Target, the catalytic domain of a resolvase/invertase-type recombinase from Streptomyces: MTAPPPLAYIYDRCVTSNPALLDLRLAACTEYLAEQGWHGAGRFVDFGDDALTKGPRPEFDAMLRAMREAAGRERVCLVYDWGRLSHDLDHRQKFTDAVLATGAWLTTVGGQTVRAGAVPDGRLTAGPVIV
Starting antibody Fv, heavy chain (HC) then light chain (LC): VH: EVKLQESGAELVKPGASVKLSCKASGYNFLVARLDWVKQRPGQGLEWIGNIAPVLRRVNYNEKFKNKATLTVDTSSSTAYMQLSSLTSDDSAVYYCAREDVGAGTGQPIGLGFWGQGTSVTVSS VL: DIVMTQSQKFMSTSVGDRVSITCKASQNPYNQLSWYQQKPGKSPKPLIYWVSNRHTGVPDRFTGSRSGTDFTLTISNVQSEDLADYFCEQRLKRTLTFGAGTKLELK

Predicted structure:
């Protein structure tokens, strides 16, 4: 009996309401999770500029709540690129740390990952920067 | 409404190649994978492969890896499948189908829309 | 690849009956299991996704279920329009495979 697949939580941040670009990024995330054999557990999209340091991100917060409620399952935050978290590197680190605090890990559709701690084969590592 | 219009029936010689088309309308062509499925007369369904226009990835059933080539033309919203080195075993109806996705989850939910099918007959 | 086995090629039934069509997976596909209906000369239609969820427009008499790696499509109160071929399909990871199909016929 094998472990159930990871739960994938898609997150996107869109500075403008451009439905074509957002739709393309969301489709890329779905293709990526499907190729990994993961279960899509939700799509969470916030609109607005990430220049707000402590401003609310209601969809990001909802994603964190869903991830905490699913503790006991492997969970991954899936983004198109790291800019979906924030273009500001300090804020990006804060959002990354918030995901890691739930016990989940993060990845982009390019396969760049962030995990708490690391082993030599790239598992559980503080992950790569935006490509 | 979503529509997948496949090309017309083909009568071809053994050893030839044929290129089938599937023109999509009613949605943004780039946001969904398209799959190709073979059905011989009186037989079941065989998955040939799929193509994801966003990530530019093609996945093939190993049985068809040297038989079928999947491509897209995004400017015309059209998917293509070329079948090479045709034999009588390739005589079948070929379907294109669009993958659906659960909007709230982002998880694929299956082949929600199907074309009408293209009949290919390989005869000597 | 995951092999999907529909051991019954044909099943005979009567209008109003309850029928169960089975599909066995060689490996656990988790929830990536779908059912399709195909009538003669027509394209397949989606019925069930994620084991037990009905596609839009599919009547309540169609239900999907599982026990381990055994999957079941149940049709309650069979109607004449339900006479068709039924295929299971798994889509875990990069590959999709179909069962060979079960033809539902009237007695």
């Amino acid at each position: 009996m094998t472990a159930p697949p990871p739960l994938a939580y898609i997150y996107d941040r869109c500075v403008t309401s451009n439905p074509a670009l957002l739709d393309l990024r969301l489709a890329a995330c779905t293709e990526y999770l499907a190729e990994q054999g993961w279960h899509g557990a939700g799509r969470f999209v916030d609109f607005g500029d990430d220049a707000l340091t402590k401003g609310p991100r209601p969809e990001f917060d909802a994603m964190l709540r869903a991830m905490r409620e699913a503790a006991g399952r492997e969970r991954v935050c899936l983004v198109y690129d790291w800019g979906r978290l924030s273009h500001d590197l300090d804020h990006r680190q804060k959002f990354t740390d918030a995901v890691l605090a739930t016990g989940a890990w993060l990845t982009t559709v390019g396969g760049q990952t962030v995990r708490a701690g690391a082993v030599p084969d790239g598992r559980l590592t503080a992950g790569p920067v935006i490509v | 409404e979503v529509k997948l219009q496949e090309s017309g029936a083909e009568l071809v010689k053994p050893g030839a190649s044929v290129k089938l088309s599937c023109k999509a309308s009613g949605y943004n062509f780039l946001v969904a994978r398209l799959d190709w499925v073979k059905q011989r007369p009186g037989q079941g369904l065989e998955w040939i492969g799929n193509i994801a226009p966003v990530l530019r990835r093609v996945n093939y059933n190993e049985k068809f890896k040297n038989k079928a080539t999947l491509t897209v033309d995004t400017s015309s919203s059209t998917a293509y499948m070329q079948l090479s080195s045709l034999t009588s075993d390739d005589s079948a109806v070929y379907y294109c189908a669009r993958e659906d996705v659960g909007a709230g989850t982002g998880q694929p939910i299956g082949l929600g829309f199907w074309g009408q099918g293209t009949s290919v007959t390989v005869s000597s | 690849d995951i092999v999907m086995t529909q051991s019954q090629k044909f099943m005979s039934t009567s209008v109003g009956d309850r029928v169960s069509i089975t599909c066995k997976a060689s490996q656990n596909p988790y929830n990536q299991l779908s059912w399709y209906q195909q009538k003669p000369g027509k394209s397949p239609k989606p019925l069930i996704y994620w084991v037990s969820n009905r596609h839009t427009g599919v009547p309540d008499r169609f239900t999907g279920s599982r026990s381990g790696t055994d999957f079941t499509l149940t049709i309650s109160n069979v109607q004449s329009e339900d006479l068709a071929d039924y295929f299971c399909e798994q889509r875990l990871k990069r590959t999709l495979t179909f069962g060979a199909g079960t033809k539902l016929e009237l007695k």

Recombinases of this family cut and rejoin DNA. The antibody sat on one face of the domain, centered on a helix that ran from about D23 to E35. That helix offered two kinds of surface: small or greasy residues (L24, A27, A28, A34) and acidic ones (D23, E31, E35). Around it lay the start of the chain (M1 to P5) and a loop from G37 to G42, leading into R43.

In the starting design, HC V31 lay against target D23, while HC R33, A52 and L55 gathered around target E31. HC N59 hydrogen-bonded to target E35, and LC R94 paired its positive charge with the same residue. The third HC loop ran along target T30 and A34, and the backbones of HC G104 and T105 hydrogen-bonded to those of target R43 and G42. LC Y30 covered target A3, P4 and P5. Antibody residues are numbered straight along each chain.

All the structures and outcomes here were computed, not measured, so real binding could turn out differently.

## HC V31I and LC Y30T

The first mutant carried two replacements, V31I in HC and Y30T in LC, and the pair was predicted to be tolerated, with no real change either way. HC I31 kept the contact with target D23. LC T30 was a bigger shift: Y30 had hydrogen-bonded to target T2 and the backbone of A3 and covered A3, P4 and P5, and threonine held none of that. LC Q32 and W50 picked up new contacts with target A34 and P5, which may have offset the loss. HC A52 and N59 and LC N31 also let go of their target residues. The working design stayed as it was.

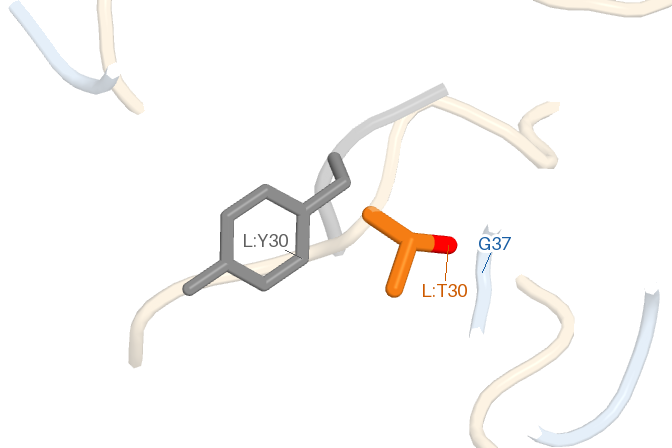
LC Y30T, with the old side chain in gray, the new one in orange and target G37 in blue; the old binder is laid onto the new pose. Each close-up shows one of several predicted models, with close polar atoms joined by dashes; the text follows the consensus of the predictions, so the two can differ.

## HC V31L and LC Y30W

Here the same two positions changed to L31 in HC and W30 in LC. This mutant was predicted to be advantageous, by a plain margin, and both replacements were carried forward. HC L31 kept target D23 and added L24, a greasy neighbor for a greasy side chain. LC W30 gave up tyrosine's hydrogen bonds but lay across target T2, A3, P4 and P5. A likely reason is that the larger greasy surfaces suited this part of the target, though the two replacements were never separated. The gain came despite lost contacts between HC G106 and P108 and target T30.

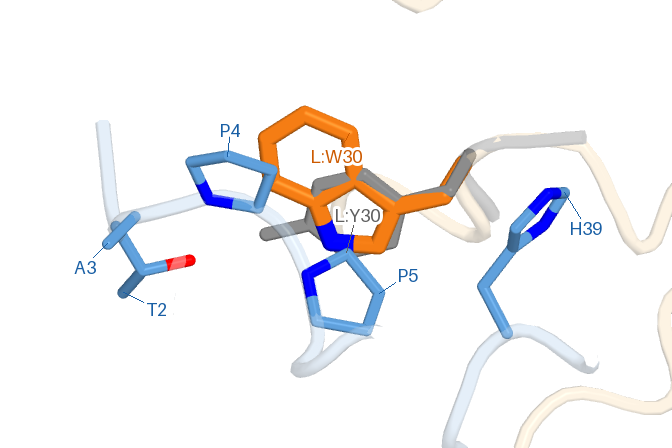
LC Y30W beside target T2, A3, P4, P5 and H39.

## HC L31F and HC T105N

Both replacements fell in HC: L31F in the first loop and T105N in the third. Together they were predicted to be badly damaging. F31 still covered target D23 and L24 and even reached A27, so the contacts at that position gave no hint of trouble. At 105, the backbone hydrogen bond to target G42 disappeared, leaving N105 only grazing G40 and A41. LC R94 also lost its charge pair with target E35, while HC R33 gained one with E31. The lost bond at 105 may have mattered most, but the phenylalanine could not be cleared. The working design kept L31 and T105.

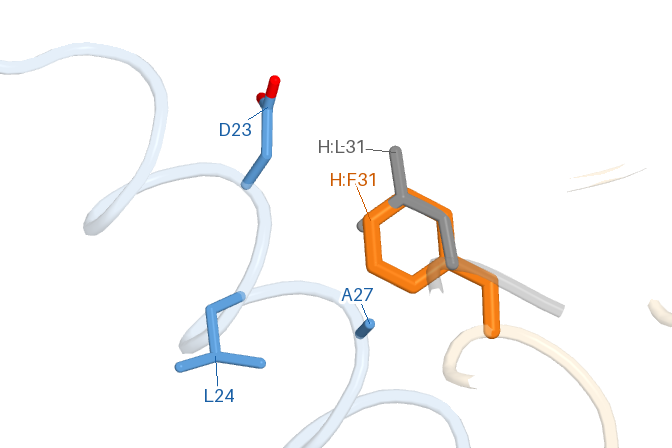
HC L31F beside target D23, L24 and A27.

## LC Q32R and LC K93G

This mutant had Q32R and K93G, both in LC, and it was predicted to be advantageous by a plain margin. Both were kept. The contacts did little to explain why. Q32 had no steady partner on the target, and R32 made only light contact with target A34, G37 and W38. K93 had brushed A34, E35, Q36 and G37, and G93 still grazed three of them. HC A52 even lost its contact with target E31. One possibility is that the smaller glycine relieved crowding beside the end of the helix, but nothing in the contacts confirmed it.

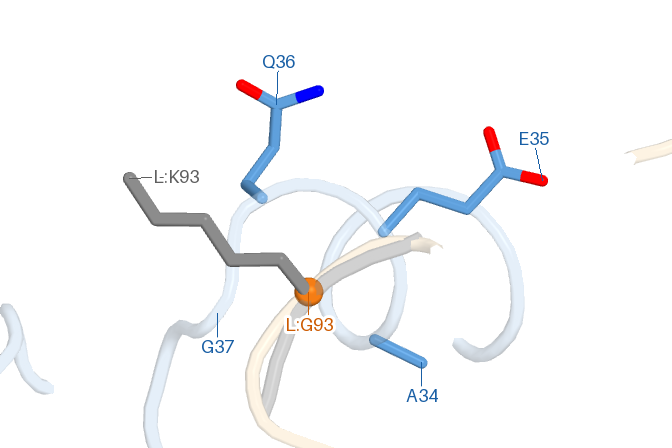
LC K93G beside target A34, E35, Q36 and G37.

## HC R33N and HC L55F

Next came R33N and L55F, both in HC, and the combination was predicted to be severely damaging. In the working design, R33 lay against target E31 and formed a charge pair with E35. N33 merely touched E31. F55 went the other way: where L55 had only grazed E31, phenylalanine covered target A28, E31 and V109. The extra aromatic contact did not rescue the mutant, and the likelier culprit was the loss of a positive charge between two acidic residues. Neither replacement was kept.

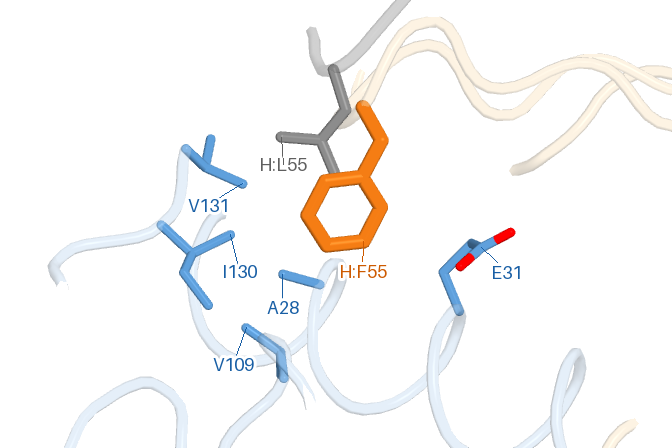
HC L55F beside target A28, E31, V109, I130 and V131.

## HC N59Y and LC R94N

These replacements, N59Y in HC and R94N in LC, converged on one target residue, E35. The outcome was predicted to be damaging, though not drastically. HC Y59 lay against E35 but lost asparagine's hydrogen bond to it. LC N94 also stayed in touch, without the charge pair that R94 had made. HC R33 lost its own charge pair with E35 as well. HC L55, A52 and R57 gained contacts with E31 or E35, but these didn't compensate. Swapping a positive side chain for a neutral one beside a glutamate probably hurt, although N59Y may have shared the blame. The working design was unchanged.

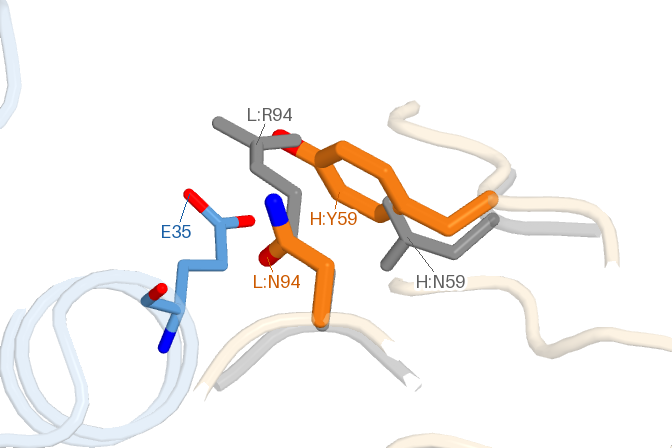
LC R94N and HC N59Y beside target E35.

## HC P108I and HC L111M

Two positions in the third HC loop changed, P108I and L111M. The pair was predicted to be advantageous by a plain margin, so both joined the working design. P108 had rested against target L33 and A34; I108 held A34 and swapped L33 for T30. The backbone of HC G106 also regained its hydrogen bond to T30. Position 111 had no steady target contact before or after, so any effect there was indirect. Isoleucine's greasy side chain seemed a reasonable match for A34, but the pair was tested only together. The gain came even though HC R33 lost its charge pair with E35.

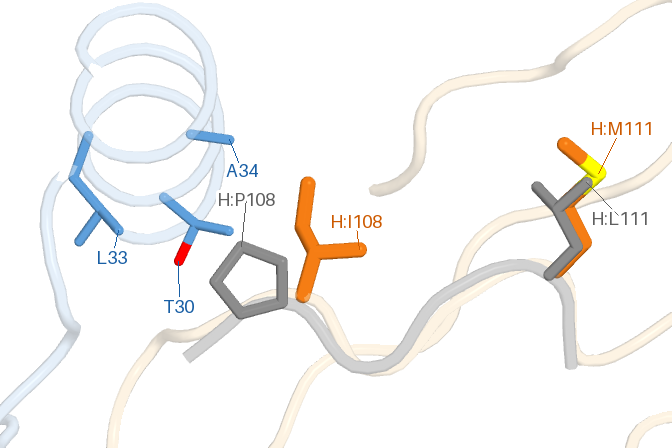
HC P108I and L111M beside target T30, L33 and A34.

## HC R33N and HC A52S

R33N returned, this time with A52S, also in HC. This mutant was predicted to be damaging by a plain margin. N33 made a hydrogen bond to target E31, and S52 kept alanine's contact with the same residue, so the local picture looked healthy. The losses were elsewhere: HC L55 left target A28, N59 lost its hydrogen bond to E35, and T105 lost its backbone bond to G42. As before, asparagine brought no positive charge to an acidic patch, which may be why its hydrogen bond was not enough. R33 and A52 stayed.

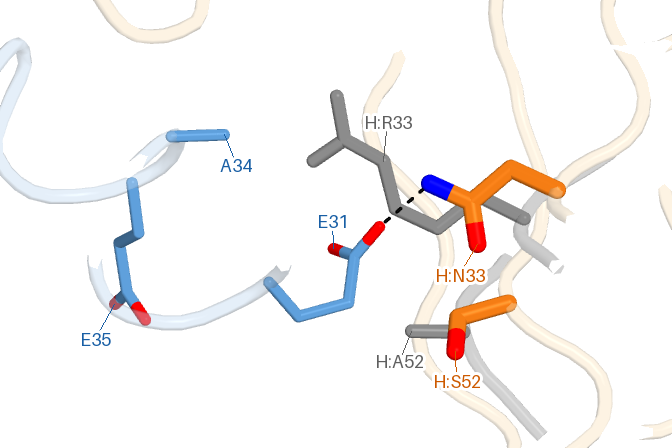
HC R33N and A52S beside target E31, A34 and E35.

## HC A52R and LC N31D

With A52R in HC and N31D in LC, the prediction was heavily damaging. On paper both gained something. HC R52 formed a charge pair with target E31, where alanine had only rested against it, and LC D31 hydrogen-bonded to target H39, which N31 had just grazed. Meanwhile HC L55 lost target A28 and N59 lost E35. Arginine is far larger than alanine, so it may have disturbed its neighbors, but the contacts didn't settle which replacement did the harm. Neither went forward.

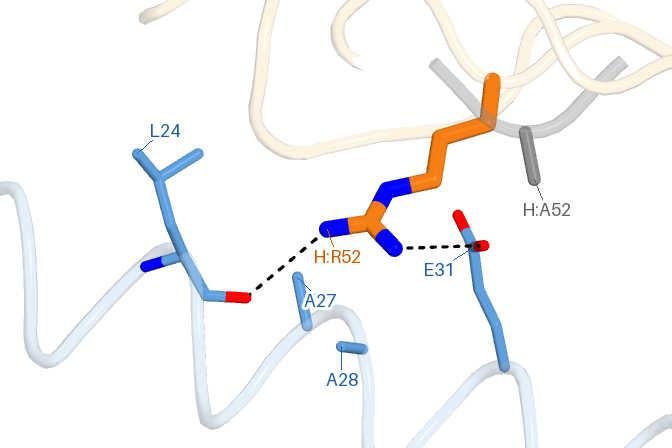
HC A52R beside target L24, A27, A28 and E31.

## HC L31A and LC W30F

L31A in HC and W30F in LC cut back two greasy side chains at once, and the mutant was predicted to be strongly damaging. HC A31 lost target D23 and L24 and only touched A27. LC F30 still covered target A3, P4 and P5 but no longer reached T2. HC I108 also came away from A34, and Q107 lost its hydrogen bond to H39. The simplest inference is that both smaller side chains left greasy surface uncovered, with the contact loss more obvious at HC 31. L31 and W30 remained.

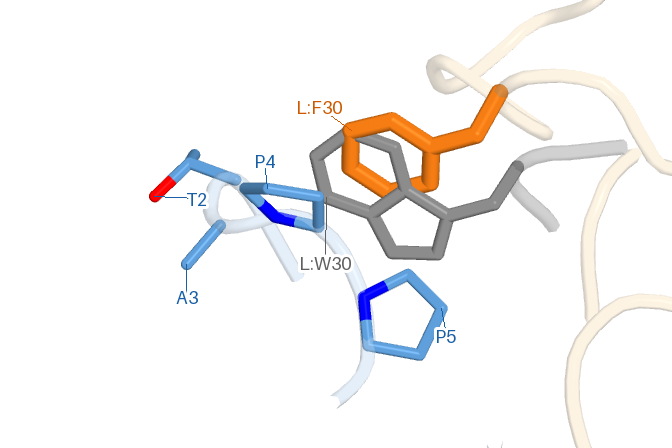
LC W30F beside target T2, A3, P4 and P5.

## HC T105V and HC I108K

Both replacements, T105V and I108K, sat in the third HC loop, and together they were predicted to be very damaging. K108 formed a charge pair with target E31 and kept A34, but lost T30. V105 only skimmed G40, A41 and G42, without the backbone hydrogen bond to G42, and the neighboring bond from HC G104 to R43 vanished too. The new charge pair apparently didn't repay the loss of both backbone bonds. The working design kept T105 and I108.

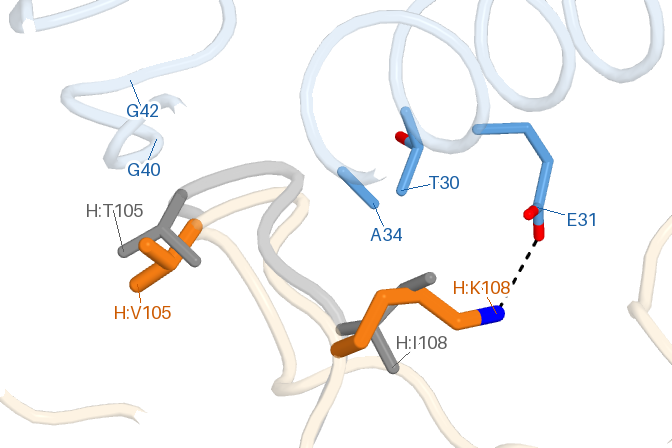
HC T105V and I108K beside target T30, E31, A34, G40 and G42.

## HC G104D and LC R94K

For G104D in HC with R94K in LC, the prediction was essentially neutral: the pair was tolerated. HC D104 kept the hydrogen bond between its backbone and that of target R43, a contact that did not depend on the side chain. LC K94 still lay against target E35, though the distinct charge pair was no longer seen. Lysine is positive like arginine, which may explain why this change was milder than R94N. HC A52 and V54 lost their contacts with E31 and A28. With no gain, the working design stood.

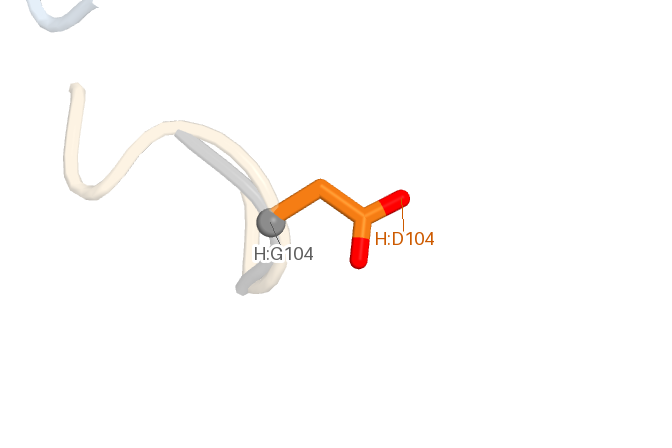
HC G104D, with no target residue close enough to be drawn.

## HC G106P and LC R94G

The replacements G106P in HC and R94G in LC were predicted to be highly damaging together. HC G106 had hydrogen-bonded through its backbone to target T30. P106 lost that bond and pressed instead on I10, G40, G42 and R43, while HC G104 lost its backbone bond to R43. LC G94 could only brush A34, E35 and G37, with no charge to offer E35. Proline's extra bulk probably disturbed the loop, but the lost arginine could have contributed. Both were dropped.

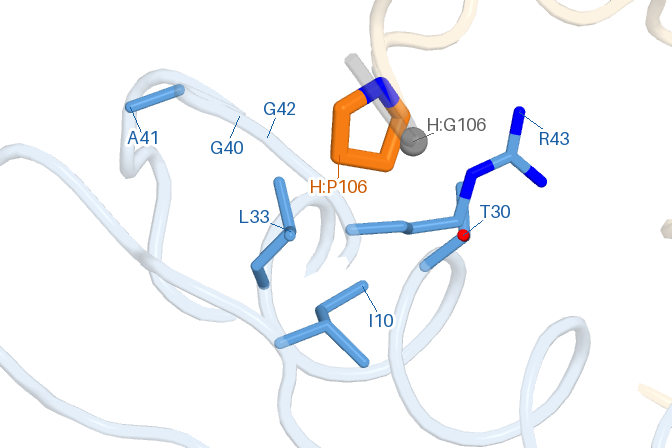
HC G106P beside target I10, T30, L33, G40, A41, G42 and R43.

## HC L31Y and LC G93A

L31Y in HC and G93A in LC gave a mutant predicted to be damaging by a plain margin. HC Y31 kept target D23 and L24 and added a hydrogen bond to the backbone of A20. LC A93 touched A34 and G37 much as glycine had, but not E35. The losses lay in the third HC loop, where T105 gave up its backbone bond to G42 and I108 left A34. Tyrosine's greater size may have shifted the antibody, though G93A was not ruled out. L31 and G93 stayed.

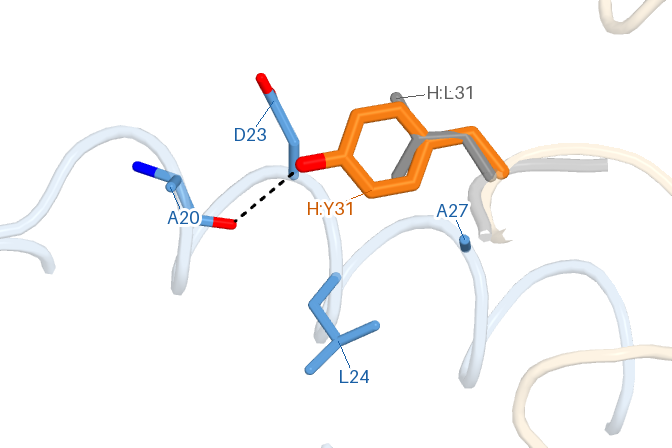
HC L31Y beside target A20, D23, L24 and A27.

## HC V54I and LC R94G

V54I in HC came with a second try of R94G in LC, and the result was predicted to be damaging, again by a plain margin. HC I54 kept target A28 and added L24, a sensible greasy contact. LC G94 kept only a light touch on A34 and lost E35 altogether. HC L55 and I108 also lost A28 and A34. Losing the positive charge next to E35 was the likelier cause, which leaves V54I itself unresolved. The working design did not change.

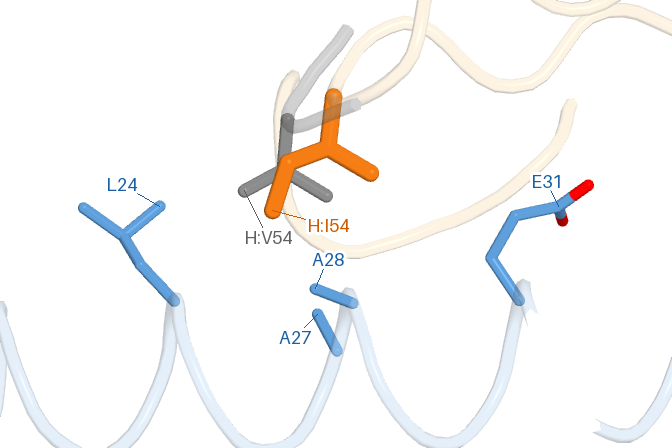
HC V54I beside target L24, A27, A28 and E31.

## HC A52E and LC W30P

In this mutant, A52E in HC was paired with W30P in LC, and the prediction was profoundly damaging. The model could not place the antibody on the target with any confidence, so there were no new contacts to interpret. Before the change, HC A52 had rested against target E31, and LC W30 had covered T2, A3, P4 and P5. Glutamate would bring a negative charge toward another negative charge, and proline has no aromatic ring to replace tryptophan's. Either could have contributed. Neither was kept.

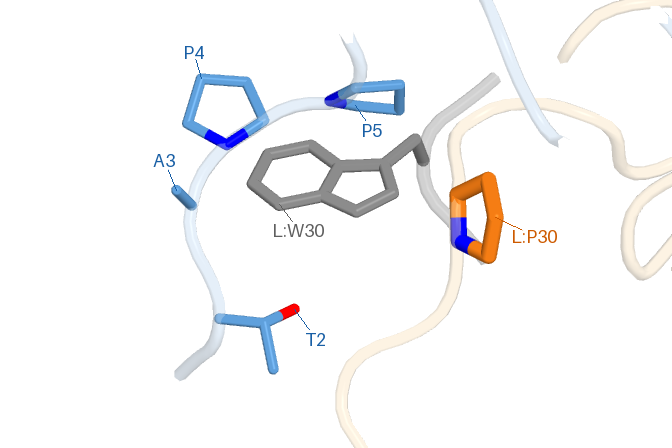
LC W30P, laid onto the earlier design's pose, beside target T2, A3, P4 and P5.

## Where it ended up

The best design overall was the working design as it stood after P108I and L111M. It carried V31L, P108I and L111M in HC and Y30W, Q32R and K93G in LC, and was predicted to be far better than the start.

Final antibody Fv, HC then LC: VH: EVKLQESGAELVKPGASVKLSCKASGYNFLLARLDWVKQRPGQGLEWIGNIAPVLRRVNYNEKFKNKATLTVDTSSSTAYMQLSSLTSDDSAVYYCAREDVGAGTGQIIGMGFWGQGTSVTVSS VL: DIVMTQSQKFMSTSVGDRVSITCKASQNPWNRLSWYQQKPGKSPKPLIYWVSNRHTGVPDRFTGSRSGTDFTLTISNVQSEDLADYFCEQRLGRTLTFGAGTKLELK

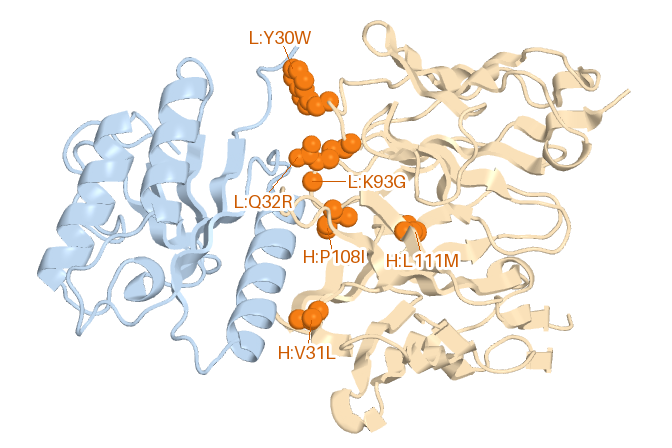
The whole final complex, with the target in pale blue, the binder in pale orange and the side chains that differ from the start as orange spheres.

## What this target wanted from a binder

The predictions favored positive charge facing the acidic side of the helix. HC R33 sat by target E31, and both mutants with asparagine there fared worse. LC R94 sat by E35: lysine was tolerated, while asparagine and glycine appeared only in losing mutants. More charge was not automatically better, since A52R and I108K both made charge pairs with E31 in mutants that did badly. At HC 52, small alanine was never beaten.

They also favored greasy side chains of the right size. Leucine at HC 31 did best, with alanine, phenylalanine and tyrosine all in losing mutants. At LC 30, tryptophan over the target's first few residues came out ahead, and isoleucine at HC 108 suited T30 and A34. Each of these came with a partner replacement, so the individual credit is uncertain.

Finally, the predictions favored leaving the third HC loop's backbone bonds alone. Every mutant that lost the bond from HC T105 to target G42 fared worse, as did the one with proline at HC 106. G104D was tolerated with its backbone bond intact. The things to avoid were a negative charge near E31 or E35, loss of the arginines there, and changes that pull this loop away from G42 and R43.